Student: How does a small helical binder grip a site where greasy side chains lie beside charged groups and exposed backbone? The target is an Asp23 family protein from Pseudonocardiaceae, and the binder has 73 residues.

Target: MTAPLADTVAEAVLAHPAVHRLDPGPFGALASYLPGRRVEGVRAAGPGEPVEIGVVLKLGGPVPEVVADLRARVREVAGDVPVDVTVTDVVLAGDD

Starting binder: QNFGDFSHREFAHLMAAFIRFAERVRESGDEEAFNALREFLAEMRGAVRRFPNPEDFSPEEREALEKFLKYLQ

Folding the sequences together gives this model.
Amino acid sequence: MTAPLADTVAEAVLAHPAVHRLDPGPFGALASYLPGRRVEGVRAAGPGEPVEIGVVLKLGGPVPEVVADLRARVREVAGDVPVDVTVTDVVLAGDD
Amino acid sequence: QNFGDFSHREFAHLMAAFIRFAERVRESGDEEAFNALREFLAEMRGAVRRFPNPEDFSPEEREALEKFLKYLQ
Repeated sequence: MTAPLADTVAEAVLAHPAVHRLDPGPFGALASYLPGRRVEGVRAAGPGEPVEIGVVLKLGGPVPEVVADLRARVREVAGDVPVDVTVTDVVLAGDD
Repeated sequence: QNFGDFSHREFAHLMAAFIRFAERVRESGDEEAFNALREFLAEMRGAVRRFPNPEDFSPEEREALEKFLKYLQ
């Protein structure tokens, strides 16, 4: 199966240990619309275009380091494009 | 290791997220949650000084800034 760019971005972002989940925002507007489905929390129209992600972060490490790492992960799969990281919420790390 | 690469829009969303979290923590009584909030506030307090001109935020973004500044008082 060949994954659309939005799926690849979502996978890369969700792999970060500080990411609790992707989040499409209060009205679900931050999403990529694909045939028969959507990828929530990612707007990635295609190669060379800006990417936007919406994330809920686990608090723990410095927020700027987490966001910088997320930008780098997105660029590894989407290319050297502008990356907008919208932190929609934060939660306490782990089950504690 | 700073908020240097944050746009005004991204930082405004983070301020709103901080406020939302702070409101939940106030009711929790969880010591670890209070510690996490304190550390988050310390990061945000230092960072807001890098955005010294409120006019650089859009009107909607300034709402988040104004609410956040009340928490600093």

Tutor: It has to cover the nonpolar surface while giving buried polar groups a partner. Every structure and binding effect here is a computational judgment of a modelled interface, with nothing measured. Each variant is built on the best binder so far, called the reference, and compared with it.

Student: By your best estimate, does p.Gln1Glu/p.Arg9Met/p.Glu39Val strengthen, weaken or preserve binding?

Tutor: Weakens it greatly, by this estimate. Arg9, in the binder's first helix, forms salt bridges with target Glu52 and Asp84 and a hydrogen bond to target Thr86. Uncharged methionine keeps none of these. Binder residue 1 also loses its hydrogen bond to target Glu65, while residue 39 stays off the interface. The arginine is my main suspect, but it does not change alone.

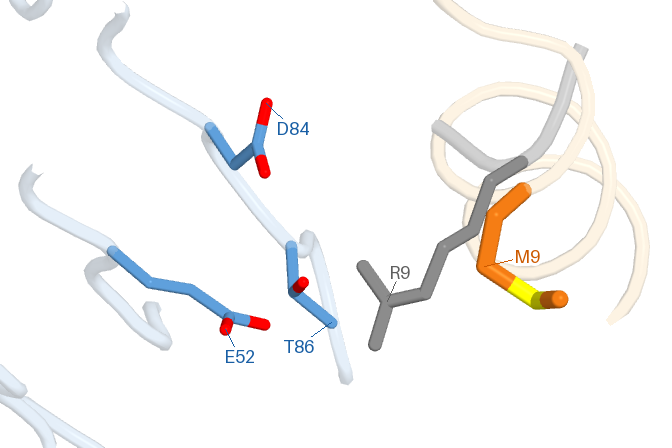
Position 9 in p.Arg9Met near target Glu52, Asp84 and Thr86, with the old side chain gray, the new one orange and target residues blue. Each close-up shows one of several predicted models, with close polar atoms joined by dashes; the text goes by what most predictions agree on, which may be fewer bonds.

Student: Is p.Ala17Met/p.Arg24Pro/p.Glu32Arg a poorer binder than the reference?

Tutor: Yes, far poorer in the prediction, with no reliable placement on the target. Binder Ala17 rests against target Asp89, where methionine may not fit. Binder Arg24 pairs with that aspartate and bonds to the target's Val90 backbone; proline can do neither and tends to disrupt helices. Binder Glu32 only grazes the target.

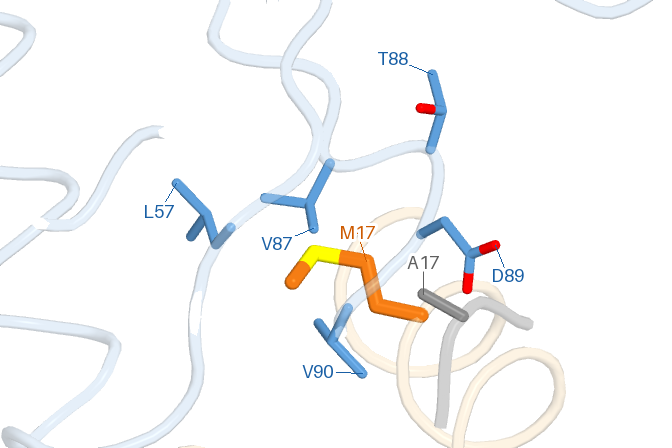
The p.Ala17Met substitution, overlaid on the earlier pose, near target Val87, Thr88, Asp89 and Val90.

Student: Predict the consequence of p.Asn2Pro/p.Gly4Ala/p.Phe40Leu for target engagement.

Tutor: Probably stronger engagement, so this becomes the reference. In the binder's second helix, Leu40 keeps phenylalanine's contacts with target Leu59 and Val63 but gives up Val90. Binder Pro2 skims target Pro64 as asparagine did, and Ala4 has no stable contact. Proline and alanine may stiffen the opening loop, but the contacts do not explain the gain.

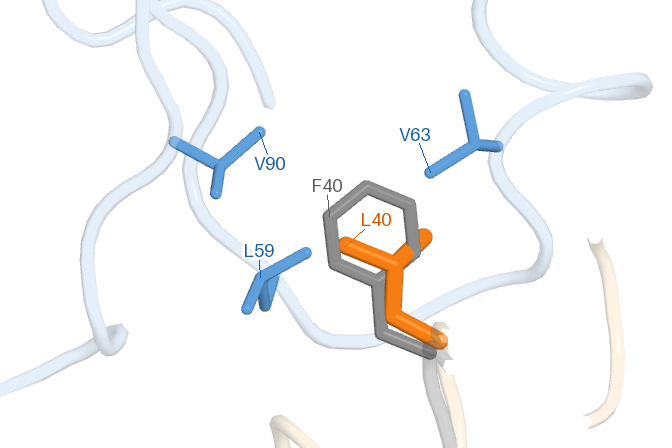
The p.Phe40Leu substitution beside target Leu59, Val63 and Val90.

Student: What is your estimate for p.Phe3Val/p.Ser28Ala?

Tutor: Much weaker binding, by this estimate. Binder Phe3 lies against target Pro64, which the shorter valine misses here, and position 28 touches nothing either way. Binder Phe6 and Glu10 gain contacts, but Asp5 loses a salt bridge to target Arg71, and Ala36 and Leu40 lose hold of target Leu59 and Val63. That suggests a wider shift in how this binder sits.

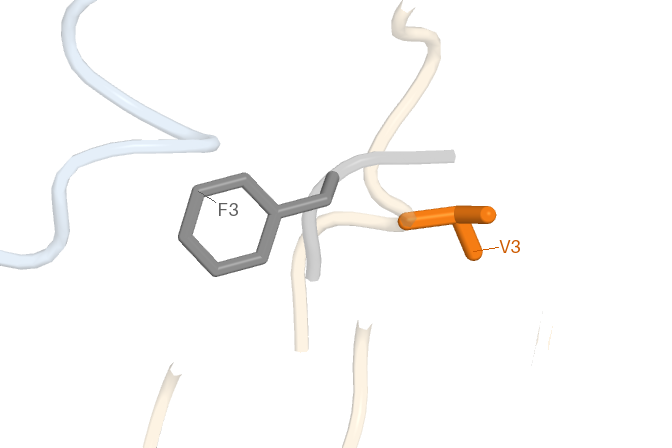
The p.Phe3Val substitution, with the old binder overlaid on the new pose and no target residue near enough to draw.

Student: Does p.Phe6Gln/p.Ser7Phe/p.Glu10Asp/p.Leu40His make a poorer binder?

Tutor: Yes, a far poorer one is predicted, without a dependable pose. In the reference, binder Glu10 pairs with target Arg71 and bonds to the Val85 backbone, and aspartate may be too short for both jobs. Binder Phe6 and Leu40, which cover target valines, also turn polar. Position 7 has no contact to lose.

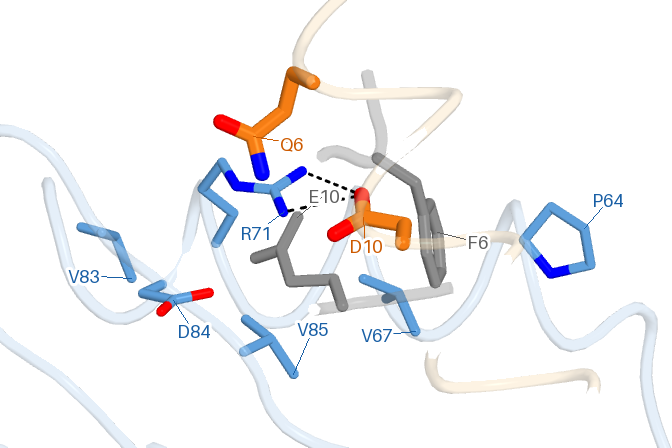
The p.Glu10Asp and p.Phe6Gln substitutions near target Pro64, Val67, Arg71, Asp84 and Val85.

Student: What would p.Phe3Arg/p.Glu10Leu/p.Arg20His/p.Leu40Ile do to engagement?

Tutor: Probably weaken it severely, and no convincing complex emerges. Leucine cannot supply binder Glu10's polar bonds, and histidine may fall short of the target's Thr88 backbone, which binder Arg20 reaches. Two nonpolar contacts, at binder positions 3 and 40, are altered too, so the blame cannot be divided.

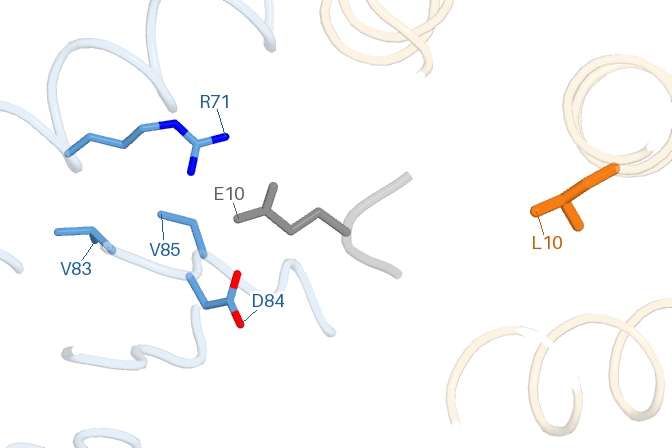
The p.Glu10Leu substitution, overlaid on the earlier pose, near target Arg71, Asp84 and Val85.

Student: Does p.Glu43Asp/p.Ala47Ile strengthen, weaken or preserve binding?

Tutor: Strengthens it, by this estimate, and both substitutions carry forward. In the binder's second helix, Asp43 keeps glutamate's contact with target Pro62 and its hydrogen bond to the Val63 backbone, and adds Pro64. Ile47 also reaches that proline, which alanine does not. Binder Phe3 lets go of it, so the helix seems to take over covering this nonpolar ring.

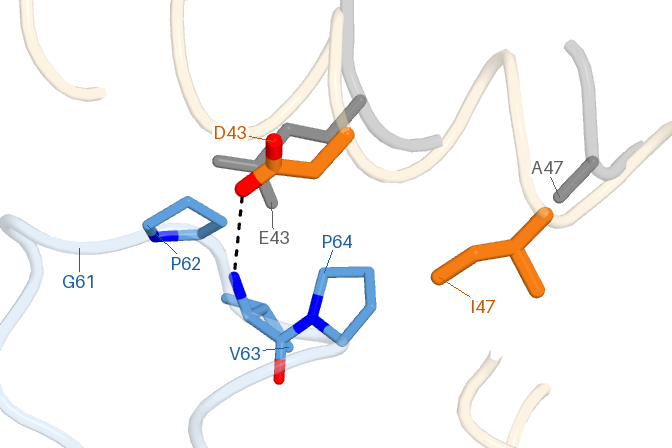
The p.Glu43Asp and p.Ala47Ile substitutions beside target Gly61, Pro62, Val63 and Pro64.

Student: Is p.His13Ala/p.Phe34Lys/p.Glu60Ser/p.Gln73Asn a poorer binder than that?

Tutor: No, about equivalent in the prediction, so the reference stays. Binder His13 leans on target Thr86, whereas alanine only brushes it and Val87. Binder Arg9 loses its bond to that threonine, while Phe3 regains target Pro64. The other three positions are off the interface. The histidine ring appears dispensable.

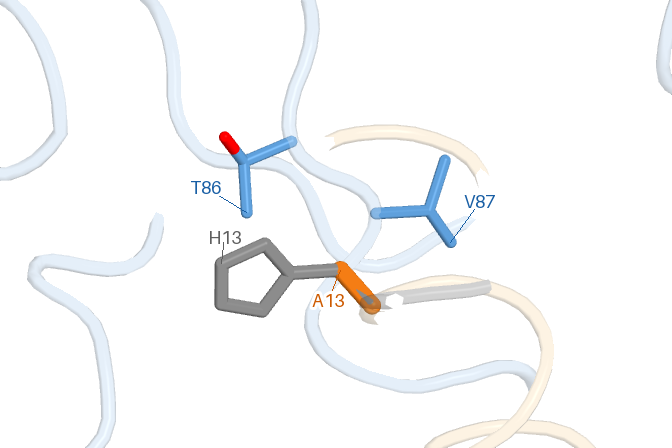
The p.His13Ala substitution beside target Thr86 and Val87.

Student: Predict the consequence of p.Gln1Lys/p.Ala36Gly.

Tutor: Probably much weaker engagement. Binder Ala36 sets its methyl group against target Leu59, and glycine hardly reaches it. Binder Leu40 also loses target Val63, while residue 1 has no lasting contact before or after. Glycine removes nonpolar surface and can loosen a helix, which may explain so large an effect.

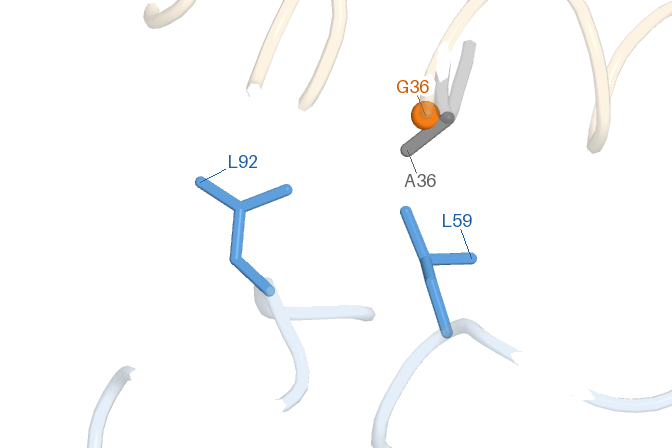
The p.Ala36Gly substitution near target Leu59 and Leu92.

Student: Your best estimate for p.Asp5Glu/p.Arg24Tyr?

Tutor: Binding is roughly preserved, by this estimate, and neither is kept. Binder Glu5 retains the backbone bond to target Arg71 and adds a salt bridge and side-chain contact with it. Binder Tyr24 forfeits arginine's bonds to target Asp89 and Val90. A gain may offset a loss, or both may matter little.

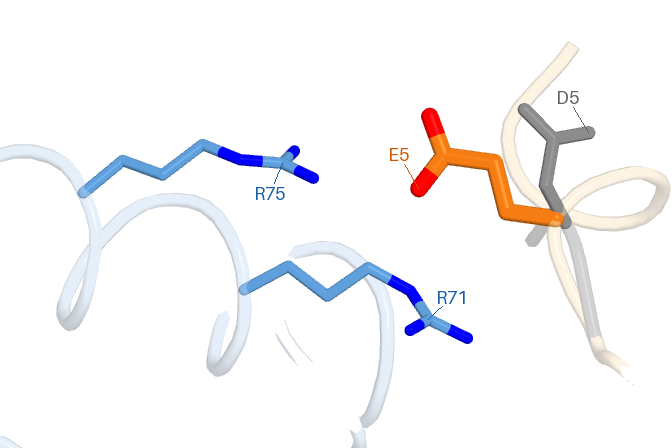
The p.Asp5Glu substitution near target Arg71 and Arg75.

Student: Is p.Asp5Lys/p.His8Leu/p.Asp30Ser/p.Phe57Trp a poorer binder?

Tutor: Yes, it is predicted to be poorer. Binder Lys5 keeps the backbone bond to target Arg71, and positions 8 and 57 remain out of contact. Binder residue 30 loses its faint touch on target Leu92, and Ala33 loses that leucine too, although Asp43 gains contact with target Val63. Uncovering the leucine might contribute, but the cause is unclear.

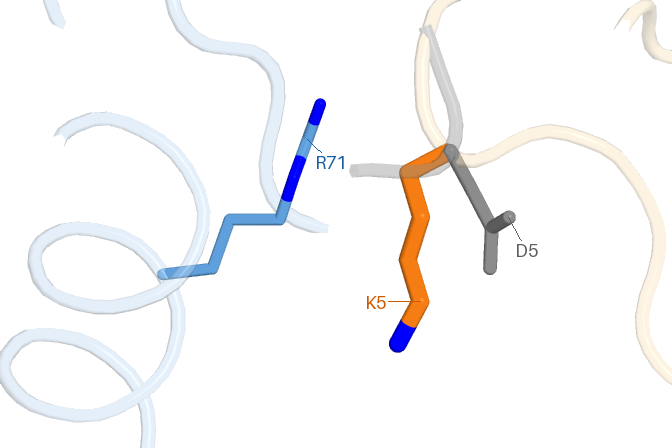
The p.Asp5Lys substitution beside target Arg71.

Student: How would p.Phe6His/p.Arg24Leu affect engagement?

Tutor: Probably a drastic weakening, with no trustworthy pose. In the reference, binder Phe6 covers target Pro64 and Val67, a patch that should suit polar histidine less well. Leucine removes binder Arg24's polar bonds, but so does tyrosine in a variant that holds up. That points tentatively to position 6.

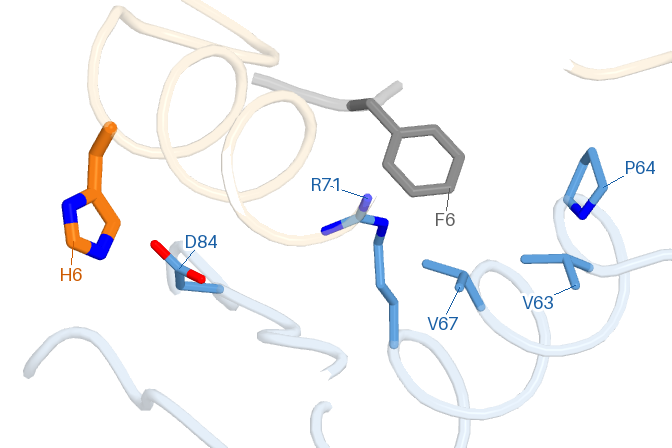
The p.Phe6His substitution, overlaid on the earlier pose, near target Val63, Pro64 and Val67.

Student: Does p.Gln1Ile/p.Phe6Leu/p.Arg9Gln/p.Ala33Glu strengthen, weaken or preserve binding?

Tutor: Weakens it sharply, by this estimate. Binder Leu6 keeps target Val67 but misses Pro64, and Gln9 loses all of arginine's partners. Binder Glu33 trades alanine's contact with target Leu92 for a position near Asp95, a like charge. Residue 1 stays free, while binder Glu10, Ala36 and Leu40 each shed a contact. Several losses plausibly add up.

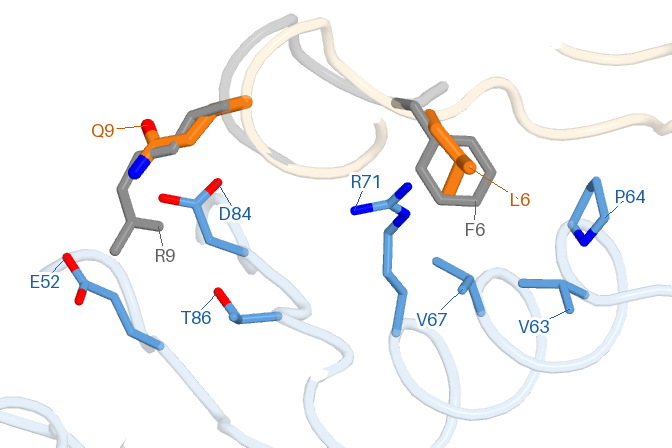
The p.Phe6Leu and p.Arg9Gln substitutions near target Glu52, Pro64, Val67, Asp84 and Thr86.

Student: Is p.Gln1Ser/p.Phe3Val/p.Asp5Lys/p.Glu55Asp a poorer binder than the reference?

Tutor: No, it is predicted to bind better and becomes the reference. Binder Ser1 and Val3 meet target Glu65 and Pro64, where their predecessors have no stable contact. Binder Ala4 gains a backbone-to-backbone hydrogen bond with that proline, Lys5 keeps its backbone bond, and residue 55 stays away. The opening loop seems to settle more closely. Val3 and Lys5 each appear in an earlier variant predicted to be weaker, so their value evidently depends on context.

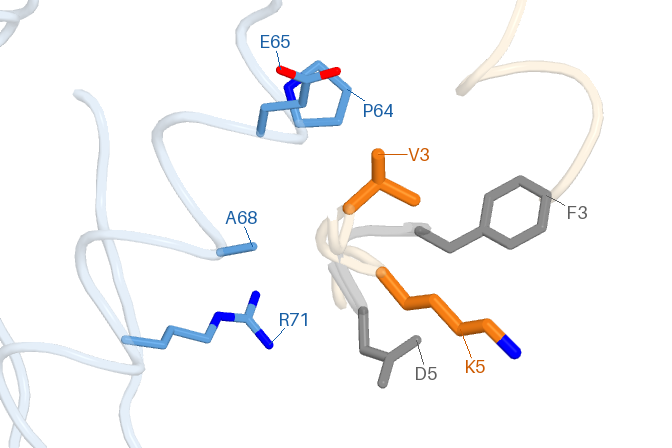
The p.Phe3Val and p.Asp5Lys substitutions near target Pro64, Glu65, Ala68 and Arg71.

Student: Predict the consequence of p.Pro2His/p.Phe6Ile/p.Leu14Asp/p.Ala36Ile.

Tutor: Probably far weaker engagement, with the placement left uncertain. Binder Leu14 nestles against target Val63 and Val87, where aspartate would bury a charge. Isoleucine removes the ring at binder position 6 and may crowd target Leu59 at position 36. Binder Pro2 has only glancing contacts to lose.

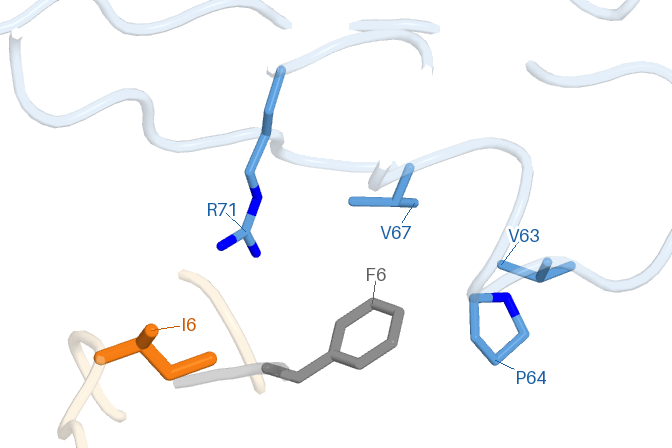
The p.Phe6Ile substitution, overlaid on the earlier pose, near target Val63, Pro64 and Val67.

Student: What do you estimate for p.Ser1Glu/p.Glu10Ile/p.Arg20Tyr/p.Ile47Gln?

Tutor: Greatly weakened binding, by this estimate, and no credible pose. Isoleucine cannot replace binder Glu10's bonds, and tyrosine may not reproduce Arg20's backbone bond. Binder Gln47 puts a polar group where isoleucine covers target Pro64, and Glu1 could repel target Glu65. Any of these could contribute.

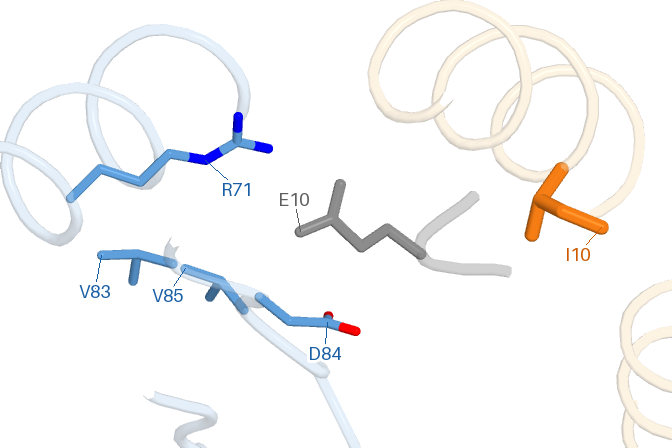
The p.Glu10Ile substitution, overlaid on the earlier pose, near target Arg71, Asp84 and Val85.

Student: Is p.Pro2Ala/p.Ala4Leu/p.Glu10Gln/p.Phe21Tyr a poorer binder?

Tutor: Yes, far poorer as modelled, with no settled binding position. Glutamine matches binder Glu10's length but lacks the charge for target Arg71. Binder Ala4 fits against target Pro64, Val67 and Ala68, perhaps too snugly for leucine, and Ala2 may relax the loop. Tyrosine adds a hydroxyl where binder Phe21 meets nonpolar target Leu59 and Val90. Even these mostly modest changes are not tolerated together.

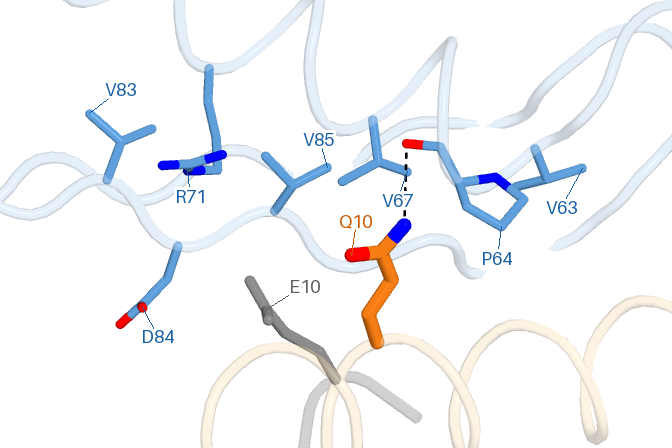
The p.Glu10Gln substitution near target Val67, Arg71, Asp84 and Val85.

Student: What follows for engagement from p.Glu10Phe/p.Leu14Glu/p.Arg20Ala/p.Glu32Tyr?

Tutor: Probably much weaker engagement, again lacking a reliable pose. Binder positions 10 and 14 swap character, placing a greasy ring by target Arg71 and an acid by target Val63 and Val87, both likely mismatches. Binder Ala20 cannot make arginine's bond to target Thr88, while position 32 is peripheral.

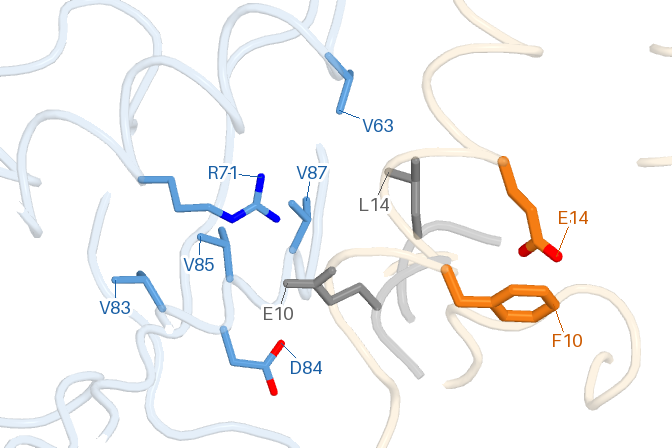
The p.Glu10Phe and p.Leu14Glu substitutions near target Val63, Arg71, Val85 and Val87.

Student: Does p.His13Ala/p.Arg50Gln/p.Glu60Ser strengthen, weaken or preserve binding?

Tutor: Preserves it, by this estimate, leaving the reference unchanged. Binder Ala13 again only grazes target Thr86, and Arg9 again loses its bond there, while Glu10 gains contact with target Val85. Binder positions 50 and 60 stay clear of the target. This supports the inference that the threonine contacts contribute little.

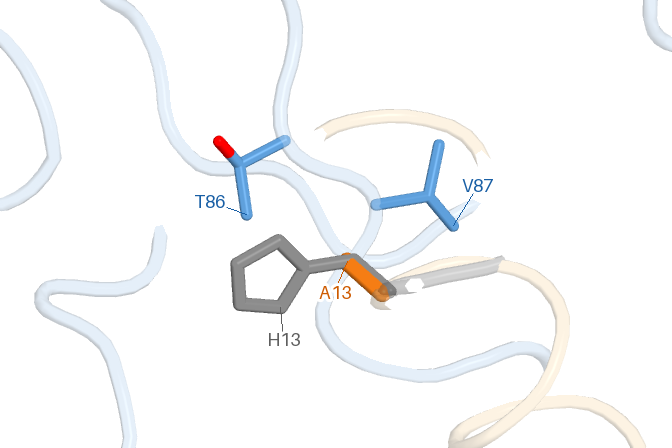
The p.His13Ala substitution next to target Thr86 and Val87.

Student: Which design comes out best overall?

Tutor: The one combining p.Asn2Pro/p.Gly4Ala/p.Phe40Leu, p.Glu43Asp/p.Ala47Ile and p.Gln1Ser/p.Phe3Val/p.Asp5Lys/p.Glu55Asp. It is predicted to bind far better than the start, with a confidently modelled interface.

Final binder: SPVAKFSHREFAHLMAAFIRFAERVRESGDEEAFNALRELLADMRGIVRRFPNPDDFSPEEREALEKFLKYLQ

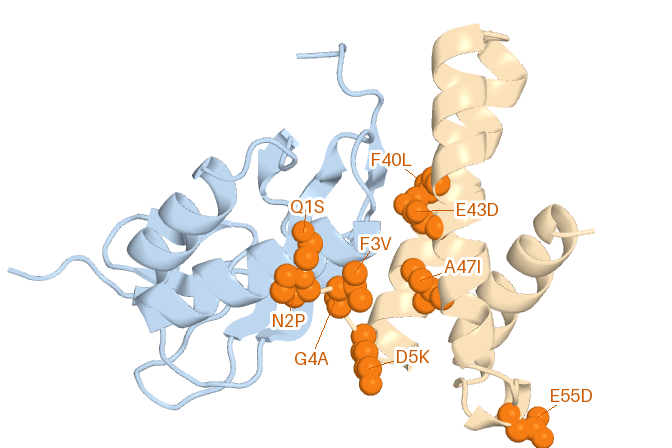
The whole final complex, with the target pale blue, the binder pale orange and side chains that differ from the start as orange spheres.

Student: So what does this target want from a binder?

Tutor: The predictions favor nonpolar cover for target Leu59, Val63, Val67, Val87 and Val90, supplied by binder Phe6, Leu14, Phe21, Leu40 and a small Ala36. They also favor surrounding target Pro64 with binder Val3, Ala4, Asp43 and Ile47, with hydrogen bonds from positions 4 and 43 to the target's backbone.

Among the charges, they favor binder Arg9 facing target Glu52, and Glu10 reaching target Arg71 and the Val85 backbone. Every variant replacing either is predicted to be far worse, as is every one replacing binder Arg20, which bonds to the target's Thr88 backbone. Binder positions 5, 13 and 24 look more adaptable.

They disfavor polar groups on the nonpolar patch, losing the phenyl ring at binder position 6, proline or glycine in the contacting helices, and bulk where the binder's alanines fit closely. Since substitutions always come in groups here, each preference for a single position remains an inference.